# A minibinder against a VOC family protein

The binder covered a patch of helix, strand and loop on a VOC family protein from Pseudomonadota. All structures and binding effects described here were inferred by computation, not observed.

Target sequence: MNTAPQLAFAGDCRQAFEFYARLMGGVITVMNTFGANEDKALPPGSTAAAPDQVRFAELSLGHSVLRGNDVPPDQHVPMQGFSVSLHIEGANEARRIFEALSEGGTVTTPLAEVDWADRVDLVDRFGMVTDRFGVPWLVLAVKG

Starting binder, 63 residues: GIELSEDNKIYESDDIRSYAFPADSEEEAREIGREARELAGDDYDVNAVFDPDRGKAYIWVER

Folding the sequences together gives this model.
């Protein structure tokens, strides 16, 4: 039994997953699109998906995966009330990834040293950012 | 050795290809990654990950 995030995008799932693959050293293992012929199979009253919209995608980071899909923009709800937790070995790598996620996004907690006297055993730095695709990240630089 | 062929390809887009190979360990997956980098050459970026739950090495190749 395992779990993984299923992220709902407003039309840019493929762009987001290619960005994450390049940034994090991941591999896209699934990218299933609706295609031009899918509109003939839709139930009555449904809006046809654009051919390049993603029905289901998967990005492997090795021991974990991200999953995603597109929804029509008029049905899309912002990703909120959760964060995807990203655990990165080394402060320099964590900073590199955090800065890339921040481009076109909103930093909600700057990446900074954790100076809690009681709780500095595993975590070196902590930050939070919602990226340009609307994904809320929680970035942890972990000590080796 | 491995081959970066249609038989192993699991995703493609413009300049990007993904491949899957059987792998039983992190060490074997690293060896597959090194072979993939040699086959792709200096003009390509290569990512490699090991998925222990699926027993796979996944390879990403981009021009």
């Amino acid at each position: 039994m395992n779990t993984a995030p299923q992220l709902a995008f407003a039309g840019d799932c493929r762009q987001a997953f290619e960005f994450y693959a390049r940034l994090m050293g991941g591999v896209i293992t699934v990218m299933n699109t609706f295609g031009a012929n899918e509109d003939k199979a839709l139930p009555p009253g449904s809006t046809a998906a654009a051919p390049d919209q993603v029905r289901f995608a998967e990005l492997s980071l090795g021991h974990s995966v991200l999953r995603g899909n597109d929804v029509p923009p008029d049905q899309h709800v912002p990703m909120q009330g959760f964060s995807v937790s990203l655990h990165i070995e080394g402060a320099n790598e964590a900073r590199r990834i955090f800065e890339a996620l921040s481009e076109g996004g909103t930093v909600t907690t700057p990446l900074a040293e954790v100076d809690w006297a009681d709780r500095v055993d595993l975590v070196d730095r902590f930050g939070m950012v919602t990226d340009r695709f609307g994904v809320p990240w929680l970035v942890l630089a972990v000590k080796g | 050795g491995i081959e970066l062929s249609e038989d192993n390809k699991i995703y493609e887009s413009d300049d990007i290809r993904s491949y899957a190979f059987p792998a039983d360990s992190e060490e074997e997956a690293r060896e597959i990654g090194r072979e993939a980098r040699e086959l792709a050459g200096d003009d390509y970026d290569v990512n490699a990950v090991f998925d222990p739950d699926r027993g796979k090495a996944y390879i990403w190749v981009e021009r």

The target's helix presented Arg14, Glu18, Ala21 and Arg22, and a loop through Gly25 and Gly26 led into the strand bearing Val27, Ile28, Thr29 and Met31. Glu58, Ser60, Leu61, Gly62, His63 and Arg67 completed the patch. Each candidate carried edits to the binder and was compared with the running best, initially the starting design.

## The helix and adjoining strand

The first candidate changed glutamate 26 to glutamine and glutamate 62 to leucine, and its predicted hold on the target was far looser. Leu62 still lay against target Arg22 but could not form the glutamate's salt bridge, and binder Asp15 paired with the arginine instead. Position 26 lost a faint contact with target His63, and binder Trp60 shifted from target Ile28 toward Arg22. Neither edit could be blamed separately.

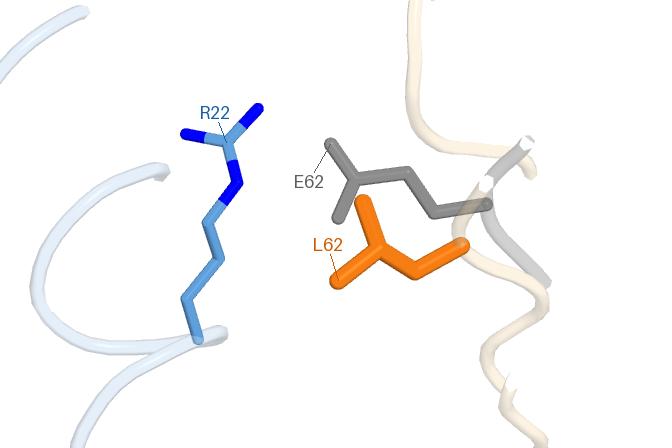
Glutamate 62 to leucine beside target Arg22, with the old side chain gray, the new one orange and target residues blue. Throughout, dashed lines are the polar contacts of just the one model drawn; the discussion ignores those that don't recur across predictions.

With tyrosine 11 to phenylalanine and proline 52 to glutamate, predicted affinity sank far below the running best, and no reliable binding arrangement emerged. Tyr11 had rested on target Ile28 and Met31 and hydrogen-bonded to Glu18 through a hydroxyl that phenylalanine lacks. Pro52 had lain against target His63. Either loss might have contributed.

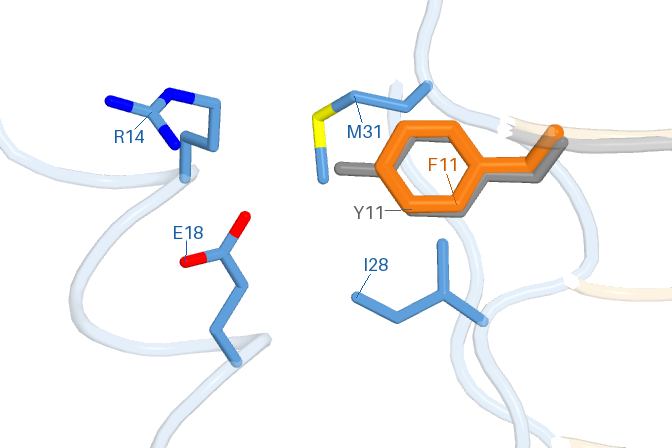
Tyrosine 11 to phenylalanine, with target Arg14, Glu18, Ile28 and Met31.

In the model, serine 18 to alanine with tyrosine 58 to arginine left the binder much worse at binding. Its placement became uncertain. The edits removed Ser18's hydrogen bond to the backbone of target Ile28 and put a flexible, charged group where an aromatic ring had covered target Val27, Thr29 and Ser60.

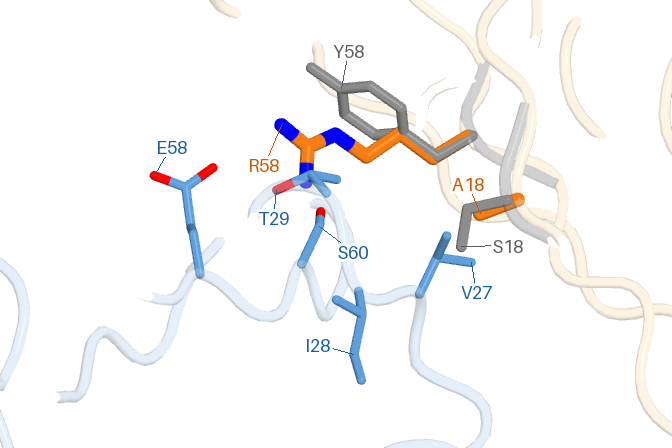
Tyrosine 58 to arginine and serine 18 to alanine, overlaid on the earlier pose beside target Val27, Ile28, Thr29 and Ser60.

Changing aspartate 42 to proline and glutamate 62 to alanine tightened the predicted hold, and this candidate became the running best. Loop position 42 made no lasting target contact before or after. Ala62 only grazed target Arg22, which now paired with binder Asp45, while binder Trp60 again moved from Ile28 toward Arg22. The original salt bridge was evidently dispensable. Proline might have stiffened the loop, but the credit could not be divided.

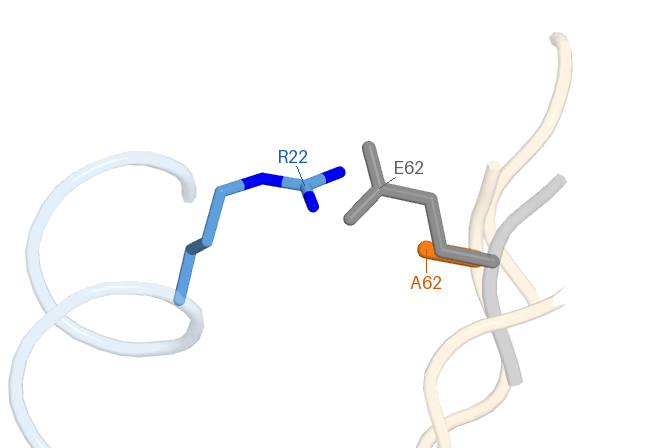
Glutamate 62 to alanine beside target Arg22.

The serine 18 to leucine variant's affinity probably fell far below the running best, and the model could not place it with confidence. Leucine, on the binder's second strand, could not reproduce the hydrogen bond to the backbone of target Ile28, and its bulk may also have crowded the site.

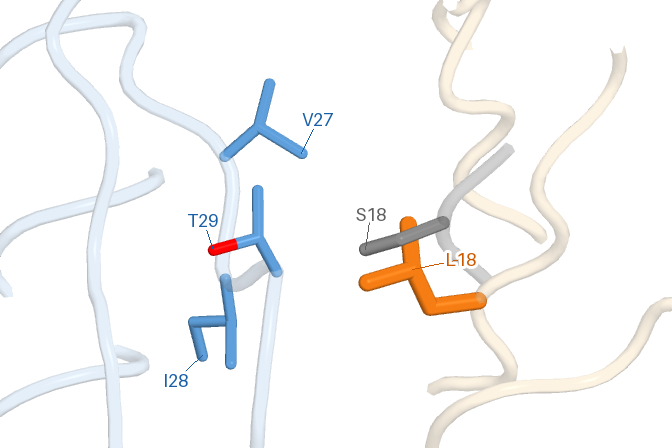
Serine 18 to leucine, with target Val27, Ile28 and Thr29.

Isoleucine 10 to leucine with arginine 54 to tyrosine appeared, in the model, to weaken binding greatly. Leu10 still touched target Thr29. Loop residue Arg54 had formed a salt bridge with target Glu58, despite the like charge of nearby Arg67, whereas neutral Tyr54 found no stable partner. Binder Asp45 also parted from target Arg22.

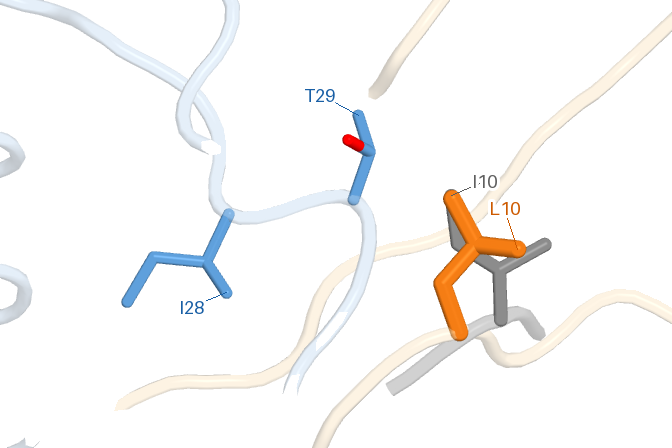
Isoleucine 10 to leucine, with target Ile28 and Thr29.

## Backbone contacts at the helix end and strand edge

Serine 13 to asparagine and asparagine 47 to proline together made the predicted hold far looser, leaving no dependable pose. Ser13 had only brushed target Arg14 and Glu18. Asn47, on the third strand, had lain against target Gly25 and hydrogen-bonded to the backbone of Ala21 and Gly26. Proline could not donate such bonds and tends to disrupt strands, making it the likelier cause.

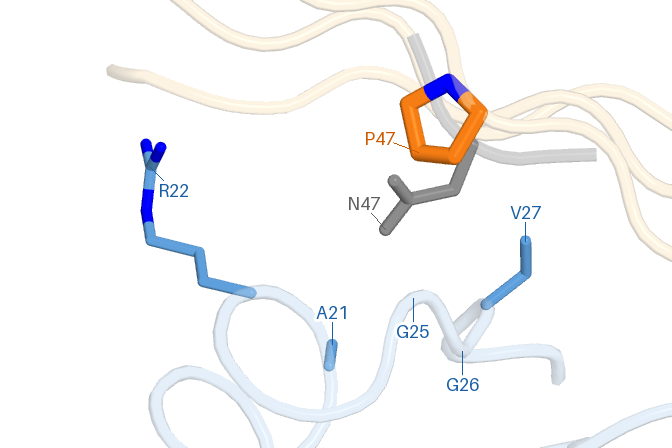
Asparagine 47 to proline, with target Ala21, Gly25 and Gly26.

The asparagine 47 to glutamine variant's affinity probably dropped below the running best. Gln47 kept the same hydrogen bonds and the contact with target Gly25, so the contacts did not explain the decline. The longer side chain may have made those bonds with more strain.

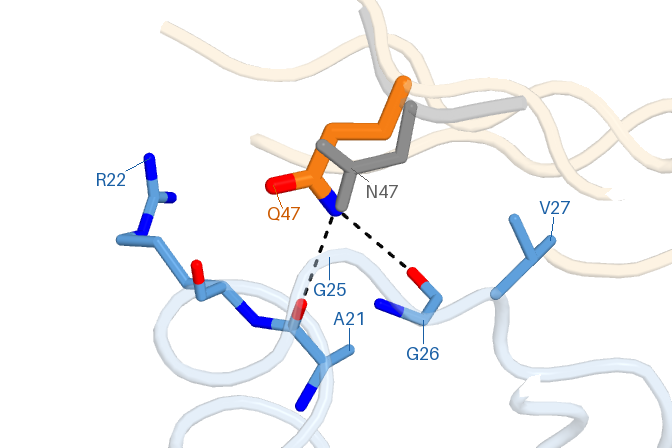
Asparagine 47 to glutamine, with target Ala21, Gly25 and Gly26.

In the model, asparagine 47 to lysine left binding much worse. Lys47 touched target Gly25 but no longer bonded to the backbone. Binder Asp45, Val49 and Trp60 also lost contact with target Arg22, Gly62 and Val27, respectively. The site seemed to prefer an amide, and a short one.

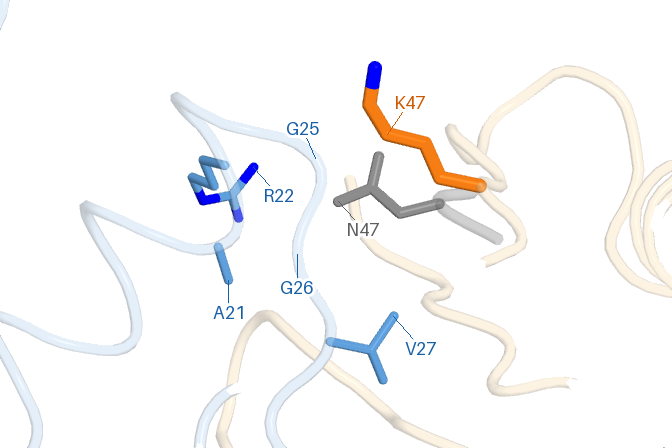
Asparagine 47 to lysine, with target Ala21, Arg22, Gly25, Gly26 and Val27.

Serine 18 to alanine, now alone, greatly loosened the predicted hold. Ala18 merely skimmed target Val27 and Ile28, without the backbone hydrogen bond, and binder Asp45 and Val49 let go of target Arg22 and Gly62. Since both a small and a large nonpolar residue had fared badly here, the missing hydroxyl was a better explanation than size.

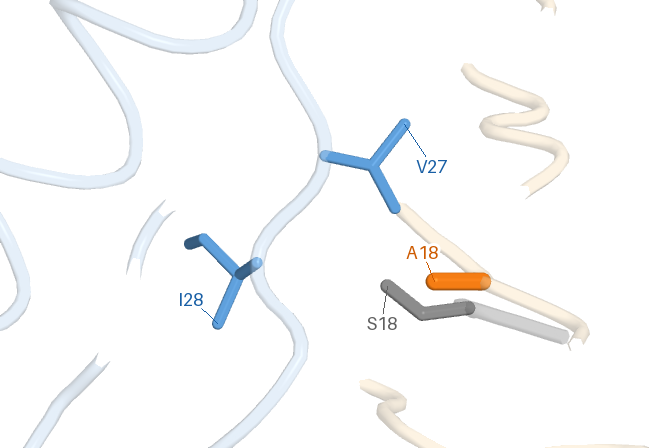
Serine 18 to alanine, with target Val27 and Ile28.

Affinity for the isoleucine 10 to leucine variant probably sank below the running best. The contact with target Thr29 survived and binder Ile16 reached Arg22, but Asn47's backbone hydrogen bonds and Asp45's salt bridge disappeared. Beta-branched isoleucine suits strands, and replacing it may have subtly repositioned the binder's sheet.

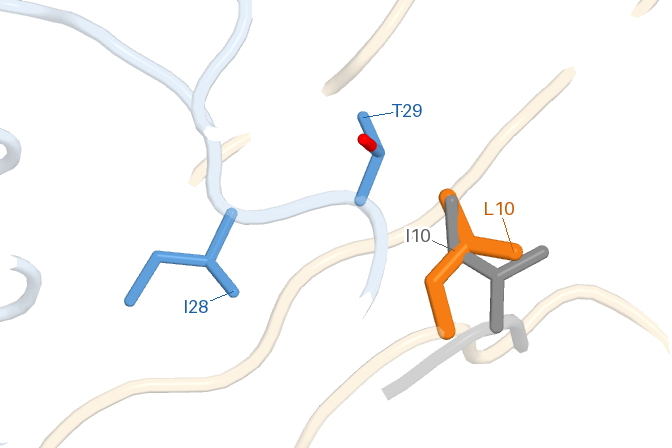
Isoleucine 10 to leucine, with target Ile28 and Thr29.

## The rim of the patch

Glutamate 26 to valine with arginine 63 to lysine appeared to make the modelled binder worse at binding. Position 63 kept its hydrogen bond to target Arg22, which used the binder's backbone, and helix position 26 lost only its marginal contact with target His63. These small differences offered no clear explanation.

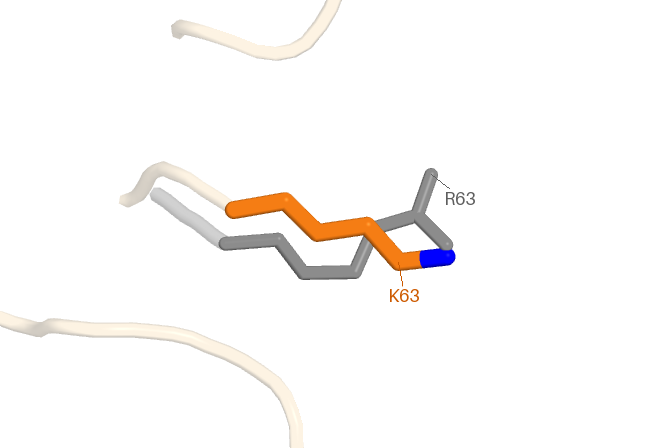
Arginine 63 to lysine, with no target residue near enough to be drawn.

Changing serine 13 to alanine and phenylalanine 50 to isoleucine gave a far looser predicted hold. Both positions remained marginal, 13 beside target Arg14 and Glu18, and 50 beside Gly62 and His63. Elsewhere, binder Tyr58 left target Ser60 and Asp45 left Arg22, suggesting an indirect effect on the binder's shape or seating.

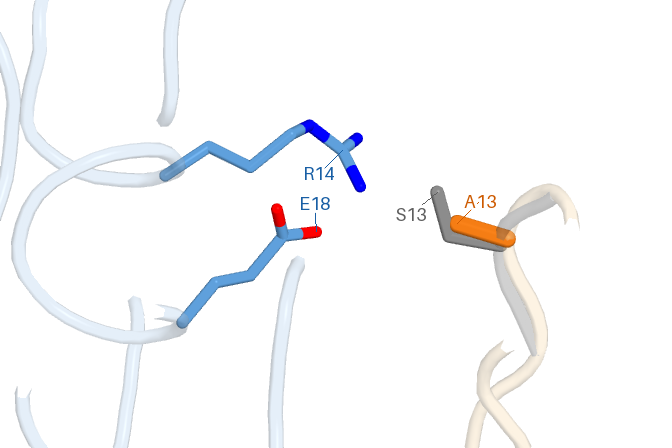
Serine 13 to alanine, with target Arg14 and Glu18.

With phenylalanine 50 to leucine and arginine 54 to tyrosine, predicted affinity fell far below the running best. Leu50 stayed at the fringe, and binder Glu26 gained a hydrogen bond to target His63. Tyr54 again gave up the salt bridge to target Glu58. That recurring loss pointed to the charge, although tyrosine was never tested alone.

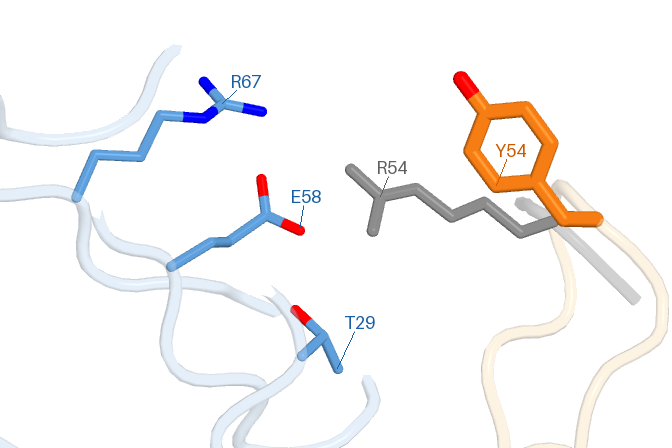
Arginine 54 to tyrosine, with target Thr29, Glu58 and Arg67.

In the model, serine 13 to tyrosine with isoleucine 59 to tryptophan left binding much poorer. Tyr13 gained contact with target Arg14, and Trp59, like isoleucine, hardly reached target Val27. The contacts did not account for the result, though the large indole may have fitted poorly within the binder.

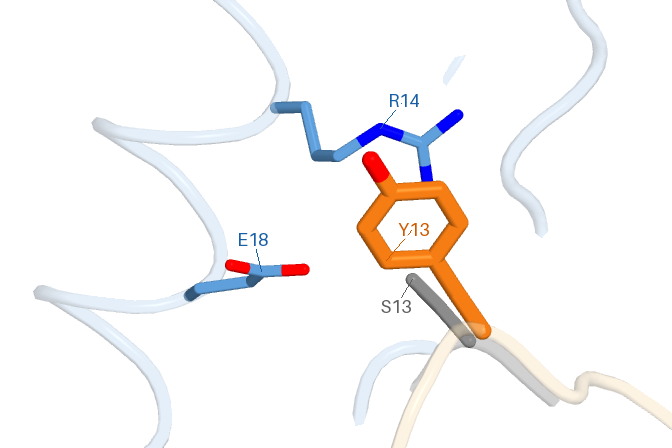
Serine 13 to tyrosine, with target Arg14 and Glu18.

## The fourth strand and neighbouring contacts

Asparagine 47 to glutamine with isoleucine 59 to proline made the predicted hold far looser, and no trustworthy pose remained. Glutamine alone had cost less and preserved its contacts. Proline therefore probably added damage by distorting the strand between binder Tyr58 and Trp60, both of which had rested on target Val27.

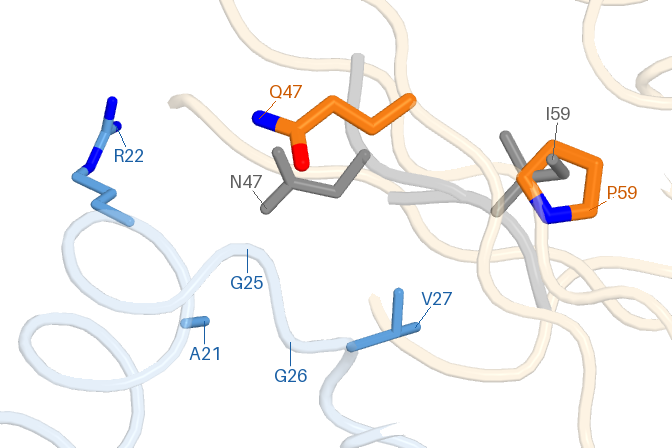
Asparagine 47 to glutamine and isoleucine 59 to proline, with target Ala21, Gly25, Gly26 and Val27.

The tryptophan 60 to serine variant's affinity probably rose above the running best, which it replaced. Tryptophan had spanned target Ala21, Arg22 and Val27, whereas serine touched only Val27. Binder Ile16 now lay against Arg22. The gain came despite the loss of Asp45's salt bridge and the approach of binder Asp15 to the like-charged target Glu18. Removing the bulky ring may have let the surfaces settle together more comfortably.

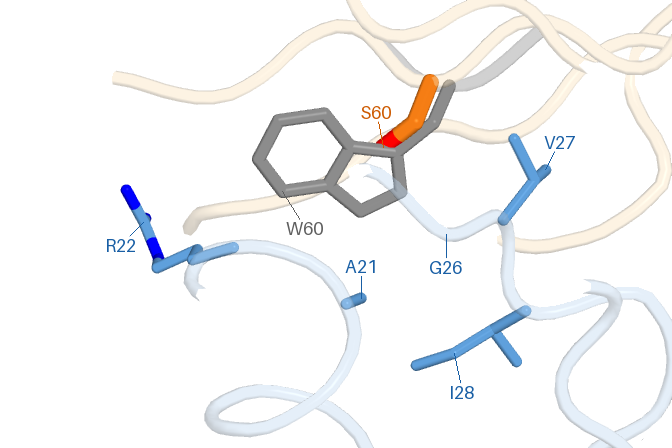
Tryptophan 60 to serine, with target Ala21, Arg22 and Val27.

Aspartate 15 to serine with serine 18 to arginine appeared to leave modelled binding far worse, with no credible placement. Ser15 removed a charge that had sat unfavorably near target Glu18, but Arg18 replaced the small hydroxyl bonded to the backbone of target Ile28. The earlier results at position 18 made arginine the likelier cause.

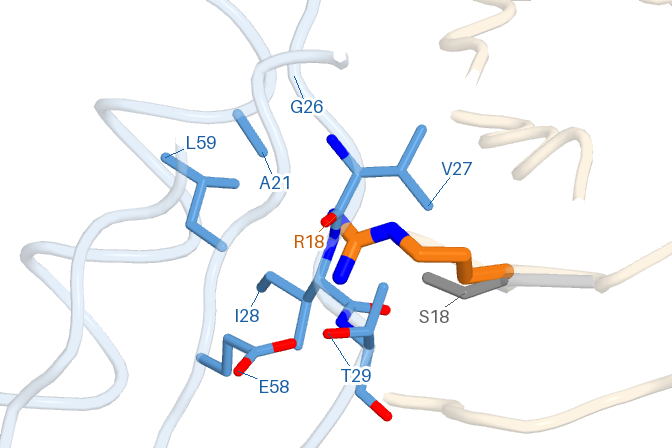
Serine 18 to arginine, overlaid on the earlier pose beside target Val27, Ile28, Thr29 and Glu58.

Changing proline 52 to phenylalanine and arginine 54 to lysine left the predicted hold neither tighter nor looser, and the running best was retained. Phe52 lost proline's contact with target His63. Lys54 preserved the salt bridge to target Glu58 without arginine's close approach to Arg67. Lysine seemed an adequate substitute, although the edits might have offset each other.

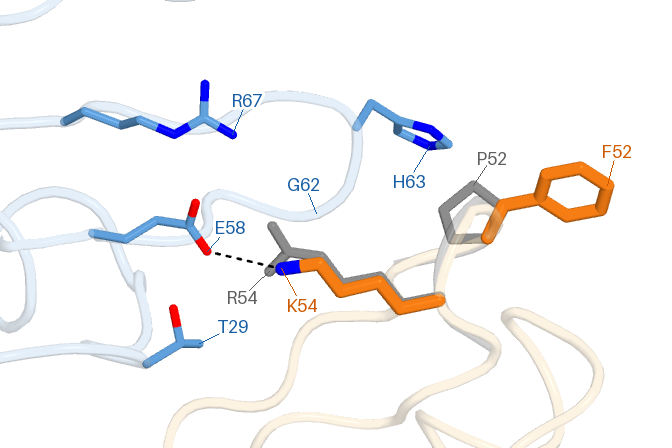
Arginine 54 to lysine and proline 52 to phenylalanine, with target Glu58, His63 and Arg67.

## The overall interface

The best design carried aspartate 42 to proline, tryptophan 60 to serine and glutamate 62 to alanine. It was predicted to bind far better than the starting design, with a confidently modelled interface.

Final sequence: GIELSEDNKIYESDDIRSYAFPADSEEEAREIGREARELAGPDYDVNAVFDPDRGKAYISVAR

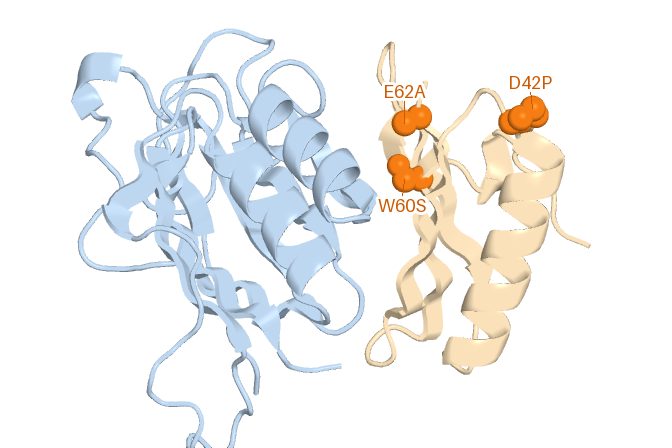
The final complex, with the target pale blue, the binder pale orange and side chains differing from the start as orange spheres.

The predictions favored short polar side chains that bonded to the target's exposed backbone: serine at binder position 18 for Ile28, and asparagine at 47 for Ala21 and Gly26. Every replacement at either position fared worse. Isoleucine was preferred to leucine at 10, against target Thr29, and paired edits suggested a positive charge at 54, facing target Glu58.

Around these anchors, binder Tyr11 covered target Ile28 and Met31 and hydrogen-bonded to Arg14 and Glu18. Binder Ile16 lay along the target helix, and Val49 and Tyr58 covered target Val27 and its neighbours. The tyrosines were changed only alongside other edits, and Ile16 and Val49 never, so their requirements remained less certain.

Near target Arg22, the predictions favored a small residue at binder position 60, accepted alanine at 62 and required no salt bridge. They argued against nonpolar or long side chains at 18, longer ones at 47, tyrosine at 54 and proline within the contacting strands.